Side-chain replacements in a minibinder against an HTH hxlR-type domain-containing protein

Target sequence: MSNYATSNLLGQVLSNECPSREILEHLTTKWSVLVLRCLSDGIHRFSELRQRIDGVSEKMLAQTLKVLEKDGFLIRTVYPVVPPKVEYQLTILGSQAAEKLNHLIGWIERNLPEIMENKQRAAPLL

Starting binder, 87 residues: PEKLSDKELKKEFKKALKRLKKIAEKKGDEEAAKFLKMVIESIEKNPISKDLLDSVRDAIGLFYFIGDSPEEEELADAAFDLLKYVR

In silico complex, binder last:
């Protein structure tokens, strides 16, 4: 951190050394967005997330959950039942972040026909 | 693709989970250590089922919550690779 961190509050995310950029990067990976989307629907087990998120490996899912837990966006809960299980759920902060990302997803989905049409117009096969 | 028998698969899962349990104990995470002990016991006592495999997946996922070194991440990678032999 430089001596001038407080003087740069408005431009923090644009700075390569800004902590806000690190958090932005954590939240905006493909897997983070999809995990947060799933957990917006409620509590999930690891295996449920793995099945819902097409294409994610167990390794990528575990790494994503670890980062989001360390940042305080979700918690894990261990249940000593038979057979034992672990569940993941959003914190209040995680729910707020997920809401913002779900708004972006919604905008993408509403505009997908136009986006896909623009891509086809640009494609070399046209 | 190489499939493991249920007996071989149980042996490999137990080996991986015992390593994770030792790590949890060393780090003082009693709740994780208890969870891992219960999953290991369930593997010993029960046939492989969807519920048991879900518990194994939960347990292996804990490597990334418990482990914080390259060596511990490699153990997690190897443990997750075992799941490829189930399908």

The site on the target spans helical residues (Phe46, Ser47 and several from Glu58 to Glu69), strand residues including Arg76, Val78, Val86 and Tyr88, and loops carrying Arg45, Pro80, Val81 and Pro84. The binder meets it mainly with helices 2, 3 and 4. All structures and binding effects here are computed, not measured. Each variant is made from the current lead, initially the starting binder, and compared with it.

1. Binder Phe65, in helix 3, lies against target Leu65, Lys66, Glu69, Arg76 and Tyr88. What is F65S likely to do to binding? Result: Likely enhance it greatly, and this variant becomes the current lead. Ser65 hydrogen-bonds to target Arg76, and binder Leu62 gains contact with target Val78. The ring may have been crowding this largely charged patch.

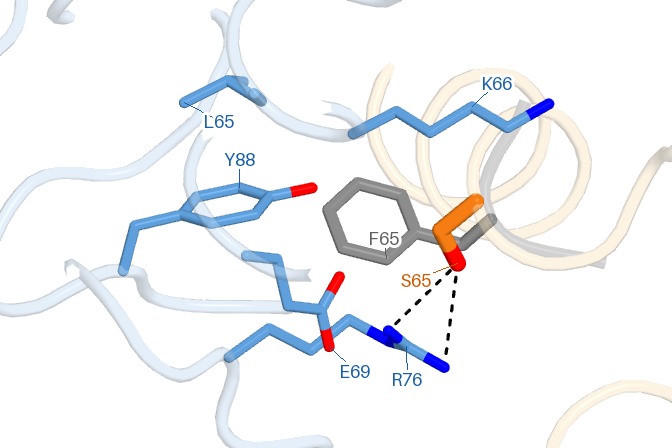
F65S, with the old side chain gray, the new one orange, and target Leu65, Lys66, Glu69, Arg76 and Tyr88 blue. Here and below, any dashes link polar atoms that lie close in one sampled model; the text counts only contacts that most of the models share.

2. Binder Asp54, in helix 3, hydrogen-bonds to target Ser47. If you ordered D54L, should you expect better or worse binding? Result: Far worse, by prediction. Leucine rests against target Arg45 but cannot make the hydrogen bond, and binder Leu62 leaves target Val78. This polar spot probably suits a hydrocarbon poorly.

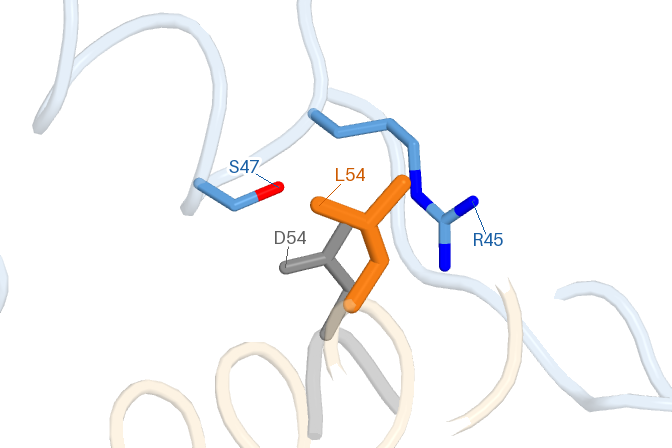
D54L beside target Arg45 and Ser47.

3. D54E lengthens the same binder residue, the partner of target Ser47, while keeping its charge. Would you expect it to help engagement? Result: No, it should hinder it. Glu54 still bonds to Ser47 and touches target Arg45, but binder Arg57 loses target Phe46 and Glu58. The extra length seems to unsettle neighbouring contacts.

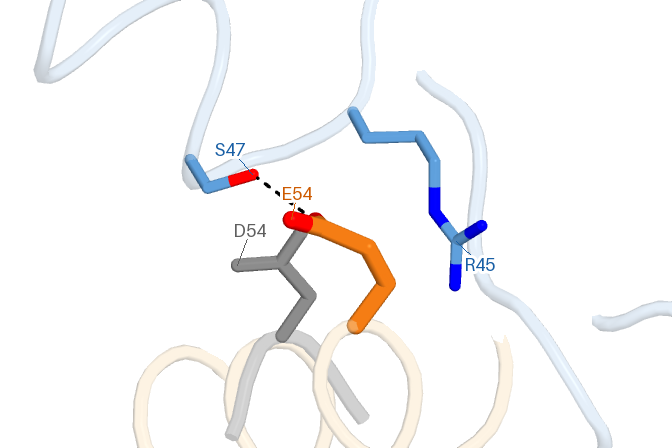
D54E beside target Arg45 and Ser47.

4. Binder Arg57, in helix 3, leans on target Phe46 and forms a salt bridge with target Glu58. Would R57Y bind less well than the current lead? Result: Yes, it is predicted to. Tyrosine contacts target Phe46 and Ser47 and hydrogen-bonds to Glu58, but a neutral bond apparently cannot replace the charge pair.

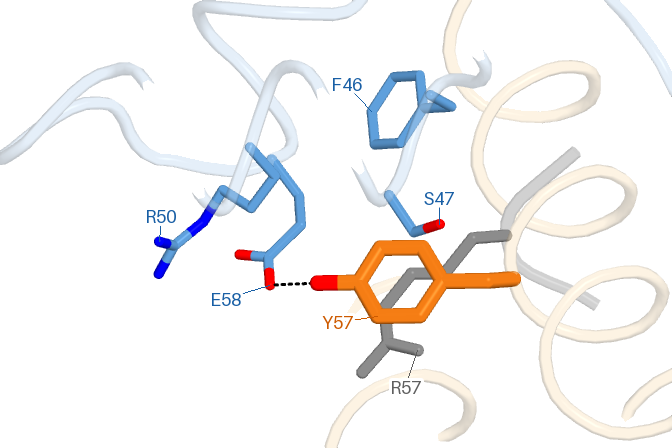
R57Y with target Phe46, Ser47, Arg50 and Glu58.

5. Binder Phe80, in helix 4, nestles against target Phe46, Glu58 and Ala62. What is F80E likely to do to binding? Result: Likely diminish it. Glu80 hydrogen-bonds to the backbone of target Glu58 but sits near its negative charge and loses the other two partners. Repulsion and lost nonpolar contact probably both contribute.

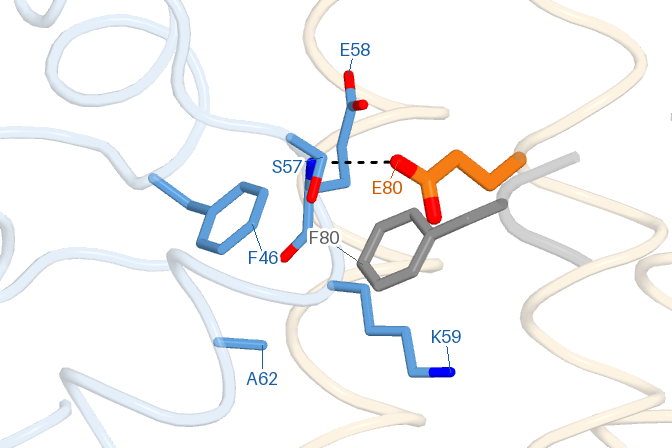
F80E with target Phe46, Glu58, Lys59 and Ala62.

6. Binder Tyr64, in helix 3, covers target Ala62 and Gln63. Suppose you are considering Y64A: does it bind better or worse? Result: Worse; predicted binding drops sharply. Alanine only grazes target Ala62 and Lys66, presumably leaving bare the helical surface that the ring covered.

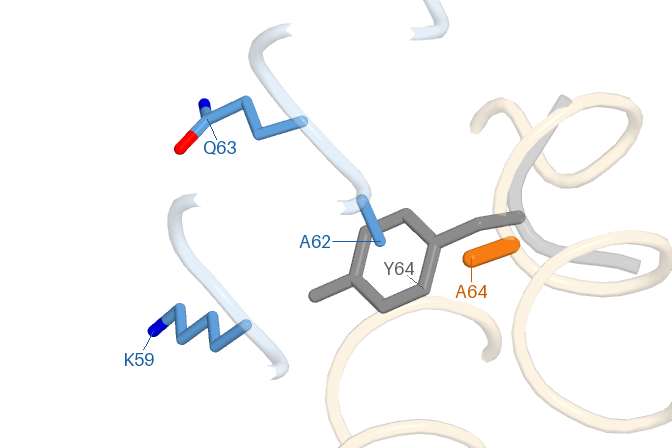
Y64A with target Lys59, Ala62 and Gln63.

7. Binder Glu73, in helix 4, forms a salt bridge with target Lys66. Would you expect E73T to help? Result: No, it should hinder engagement severely. Threonine merely brushes target Lys59. Losing the charge pair is a likely cause, and a beta-branched residue may also weaken the helix.

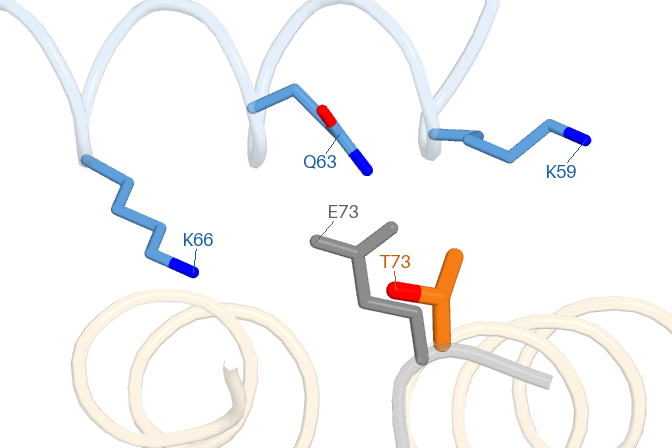
E73T with target Lys59, Gln63 and Lys66.

8. R57K keeps the positive charge where binder Arg57 meets target Phe46 and Glu58. Would this variant bind less well? Result: Yes, modelled binding is weaker. Lysine contacts target Ser47 instead, and binder Asp54 loses its hydrogen bond there. Together with the tyrosine variant, this suggests that arginine's shape and charge both matter.

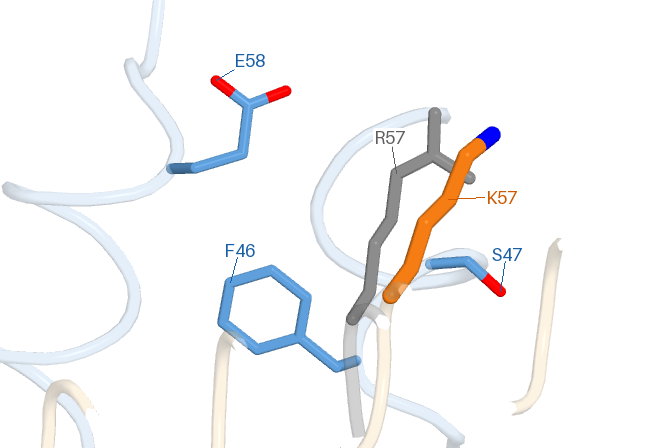
R57K with target Phe46, Ser47 and Glu58.

9. Y64N puts a small amide in place of the binder ring over target Ala62 and Gln63. What is it likely to do to binding? Result: Likely diminish it greatly. Asparagine touches Ala62 and hydrogen-bonds to its backbone but misses Gln63. The new bond seems a poor exchange for the ring's broad surface.

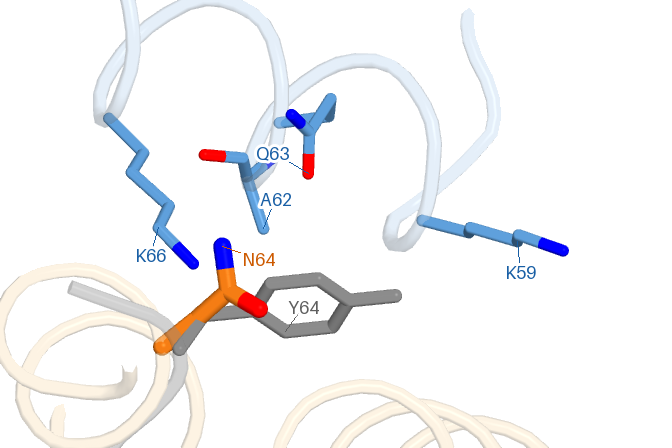
Y64N with target Lys59, Ala62, Gln63 and Lys66.

10. Binder Leu83, in helix 4, rests against target Glu58. Would ordering L83P get you a better or worse binder? Result: A far worse one, by prediction. Proline makes no lasting target contact, and binder Tyr64 loses target Gln63. Lacking a backbone amide hydrogen, proline probably distorts the helix.

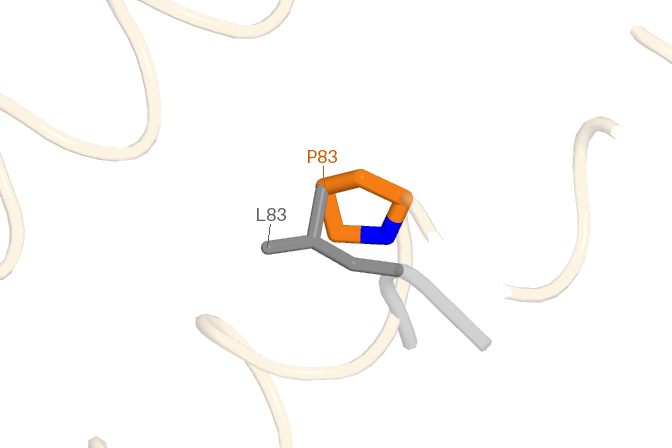
L83P, with the old binder overlaid on the new pose.

11. Binder Asp68, in a loop, has no consistent target partner. Would you expect D68Y to help engagement? Result: No, it should hinder it. Tyrosine only skims target Lys66. Despite new contacts nearby, hydrogen bonds from binder Ser65 to target Arg76 and from binder Gly67 to target Lys66 disappear, suggesting that the loop shifts unfavorably.

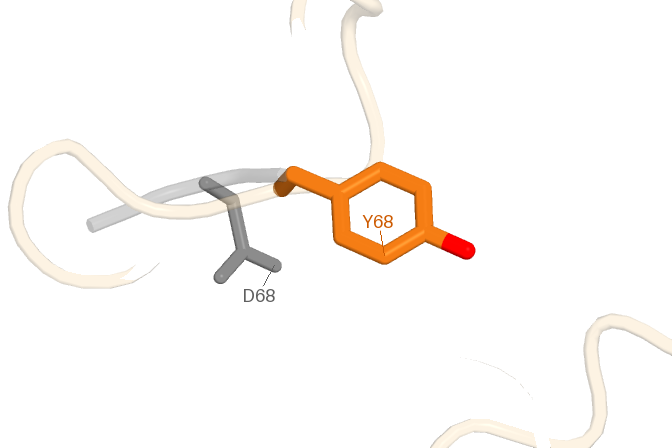
D68Y, with the old binder overlaid on the new pose.

12. Binder Ser65 hydrogen-bonds to target Arg76. Would S65W bind less well than the current lead? Result: Yes, it is expected to bind far less well. Tryptophan contacts target Glu69, Arg76 and Tyr88, but binder Glu31 and Leu62 both lose target Val78. Its bulk may wedge the neighbouring surfaces apart.

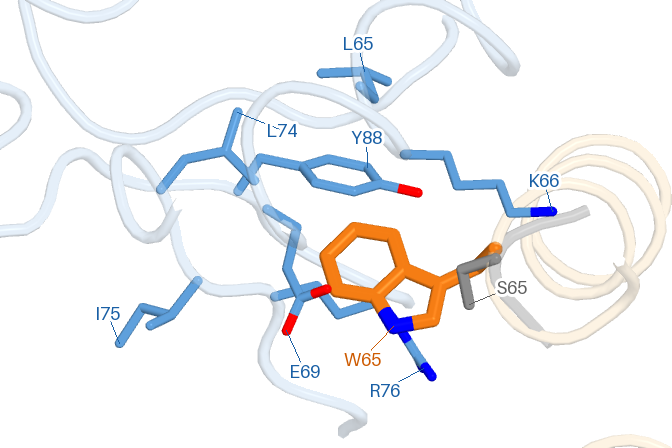
S65W with target Leu65, Lys66, Glu69, Arg76 and Tyr88.

13. Y64L offers target Ala62 and Gln63 a branched hydrocarbon in place of the binder's ring. What is the likely effect on binding? Result: Likely a large loss. Leucine keeps only Ala62. Like alanine and asparagine, it misses Gln63, so tyrosine's reach and flat face appear to matter more than hydrophobicity alone.

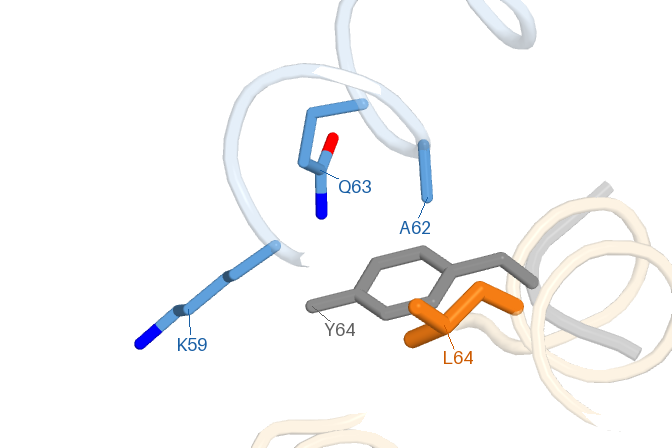
Y64L with target Lys59, Ala62 and Gln63.

14. S65Y exchanges the binder serine bonded to target Arg76 for a ring that also carries a hydroxyl. Should you expect better or worse binding if you order it? Result: Worse; computed binding falls steeply. Tyrosine regains the partners of the original phenylalanine and hydrogen-bonds to target Glu69 and, through its backbone, Lys66. Yet binder Leu62 again loses target Val78, suggesting that bulk here costs more than the added contacts repay.

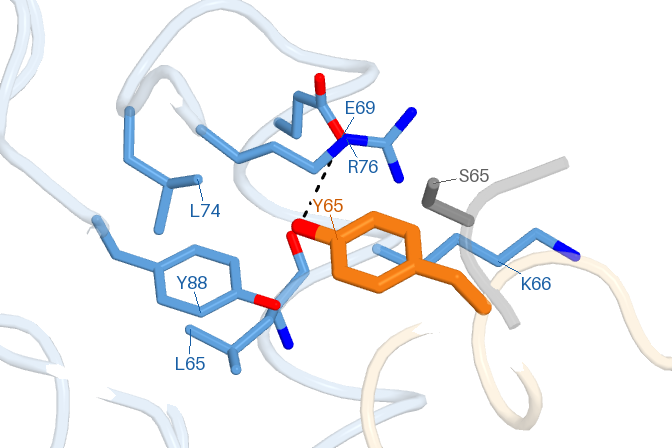
S65Y with target Leu65, Lys66, Glu69, Arg76 and Tyr88.

15. Binder Met38, in helix 2, lies along target Pro80, Val81 and Pro84. Would you expect M38L to help? Result: No, predicted engagement is about the same, and the current lead keeps methionine. Leucine touches only Pro80, so the other two contacts may add little.

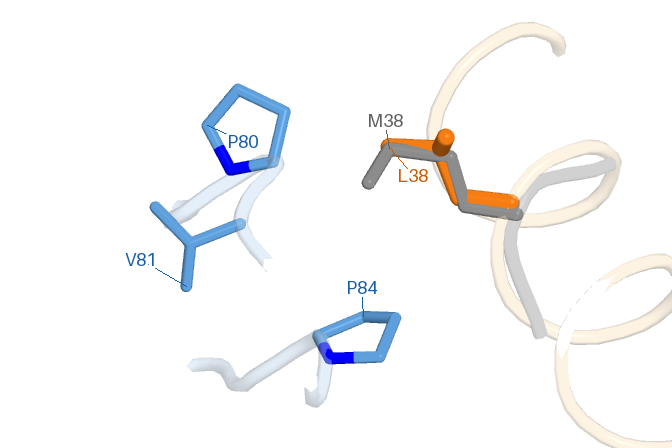
M38L with target Pro80, Val81 and Pro84.

16. Binder Gly61, in helix 3, makes only glancing contact with target Tyr88. Would G61A bind less well? Result: No, it is predicted to bind better, and it joins F65S in the current lead. Alanine meets target Phe46 and its backbone hydrogen-bonds to target Arg76, while binder Ser65 loses its bond to that arginine. The methyl group probably fills a small gap and steadies the helix.

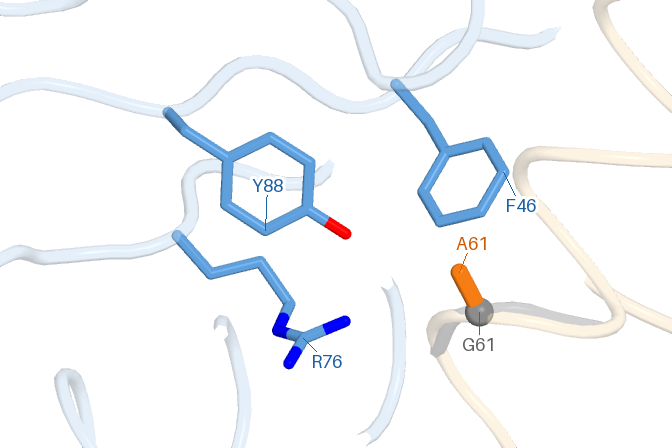
G61A with target Phe46, Arg76 and Tyr88.

17. Binder Ser65 now only brushes target Lys66, Glu69 and Arg76. What is S65R likely to do to binding? Result: Likely diminish it. Arginine brings its positive charge close to target Arg76. Repulsion is plausible, as is the crowding suspected with the aromatic residues here.

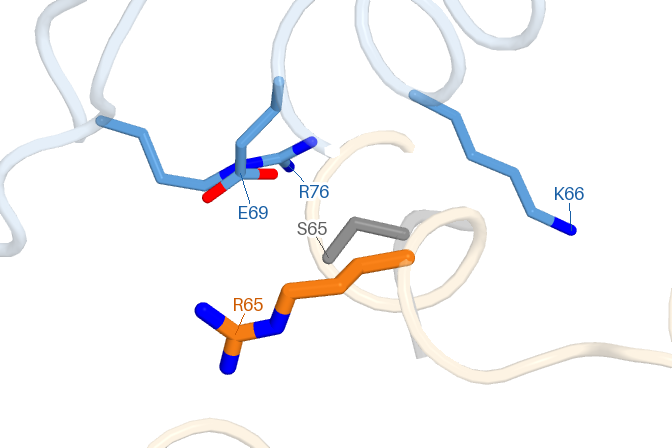
S65R with target Lys66, Glu69 and Arg76.

The best design is F65S+G61A, predicted to bind far better than the starting binder, with a confidently modelled interface.

Final sequence: PEKLSDKELKKEFKKALKRLKKIAEKKGDEEAAKFLKMVIESIEKNPISKDLLDSVRDAIALFYSIGDSPEEEELADAAFDLLKYVR

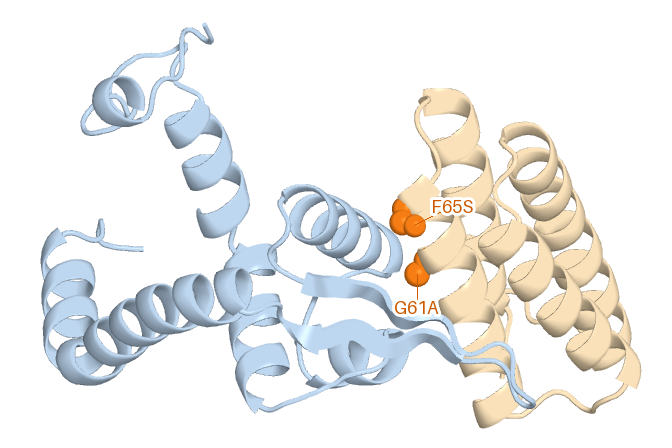
The final complex, with the target pale blue, the binder pale orange, and the side chains changed by F65S+G61A as orange spheres.

In binder helix 3, the predictions favor a short acid, Asp54, at target Ser47; Arg57 across target Phe46 and Glu58; a small Ala61 against target Phe46; and the ring of Tyr64 over target Ala62 and Gln63. Binder position 65 does best with little bulk, serine being the best residue tried. In helix 4, they favor an acid at 73 near the target's lysines, aromatic Phe80 against target Phe46 and Ala62, and helix-compatible Leu83.

Binder Phe35 and Val39 at target Pro84, and the salt bridges from binder Asp58 to target Arg45 and binder Asp77 to target Lys59, also line the modelled interface, though no variant tests them. Binder position 38 accepts methionine or leucine.

The predictions argue against large side chains at binder position 65, smaller ones at 64, proline at 83, tyrosine at loop position 68, and like charges beside target Glu58 or Arg76. At binder positions 54 and 57, even replacements that keep the charge are predicted to weaken binding.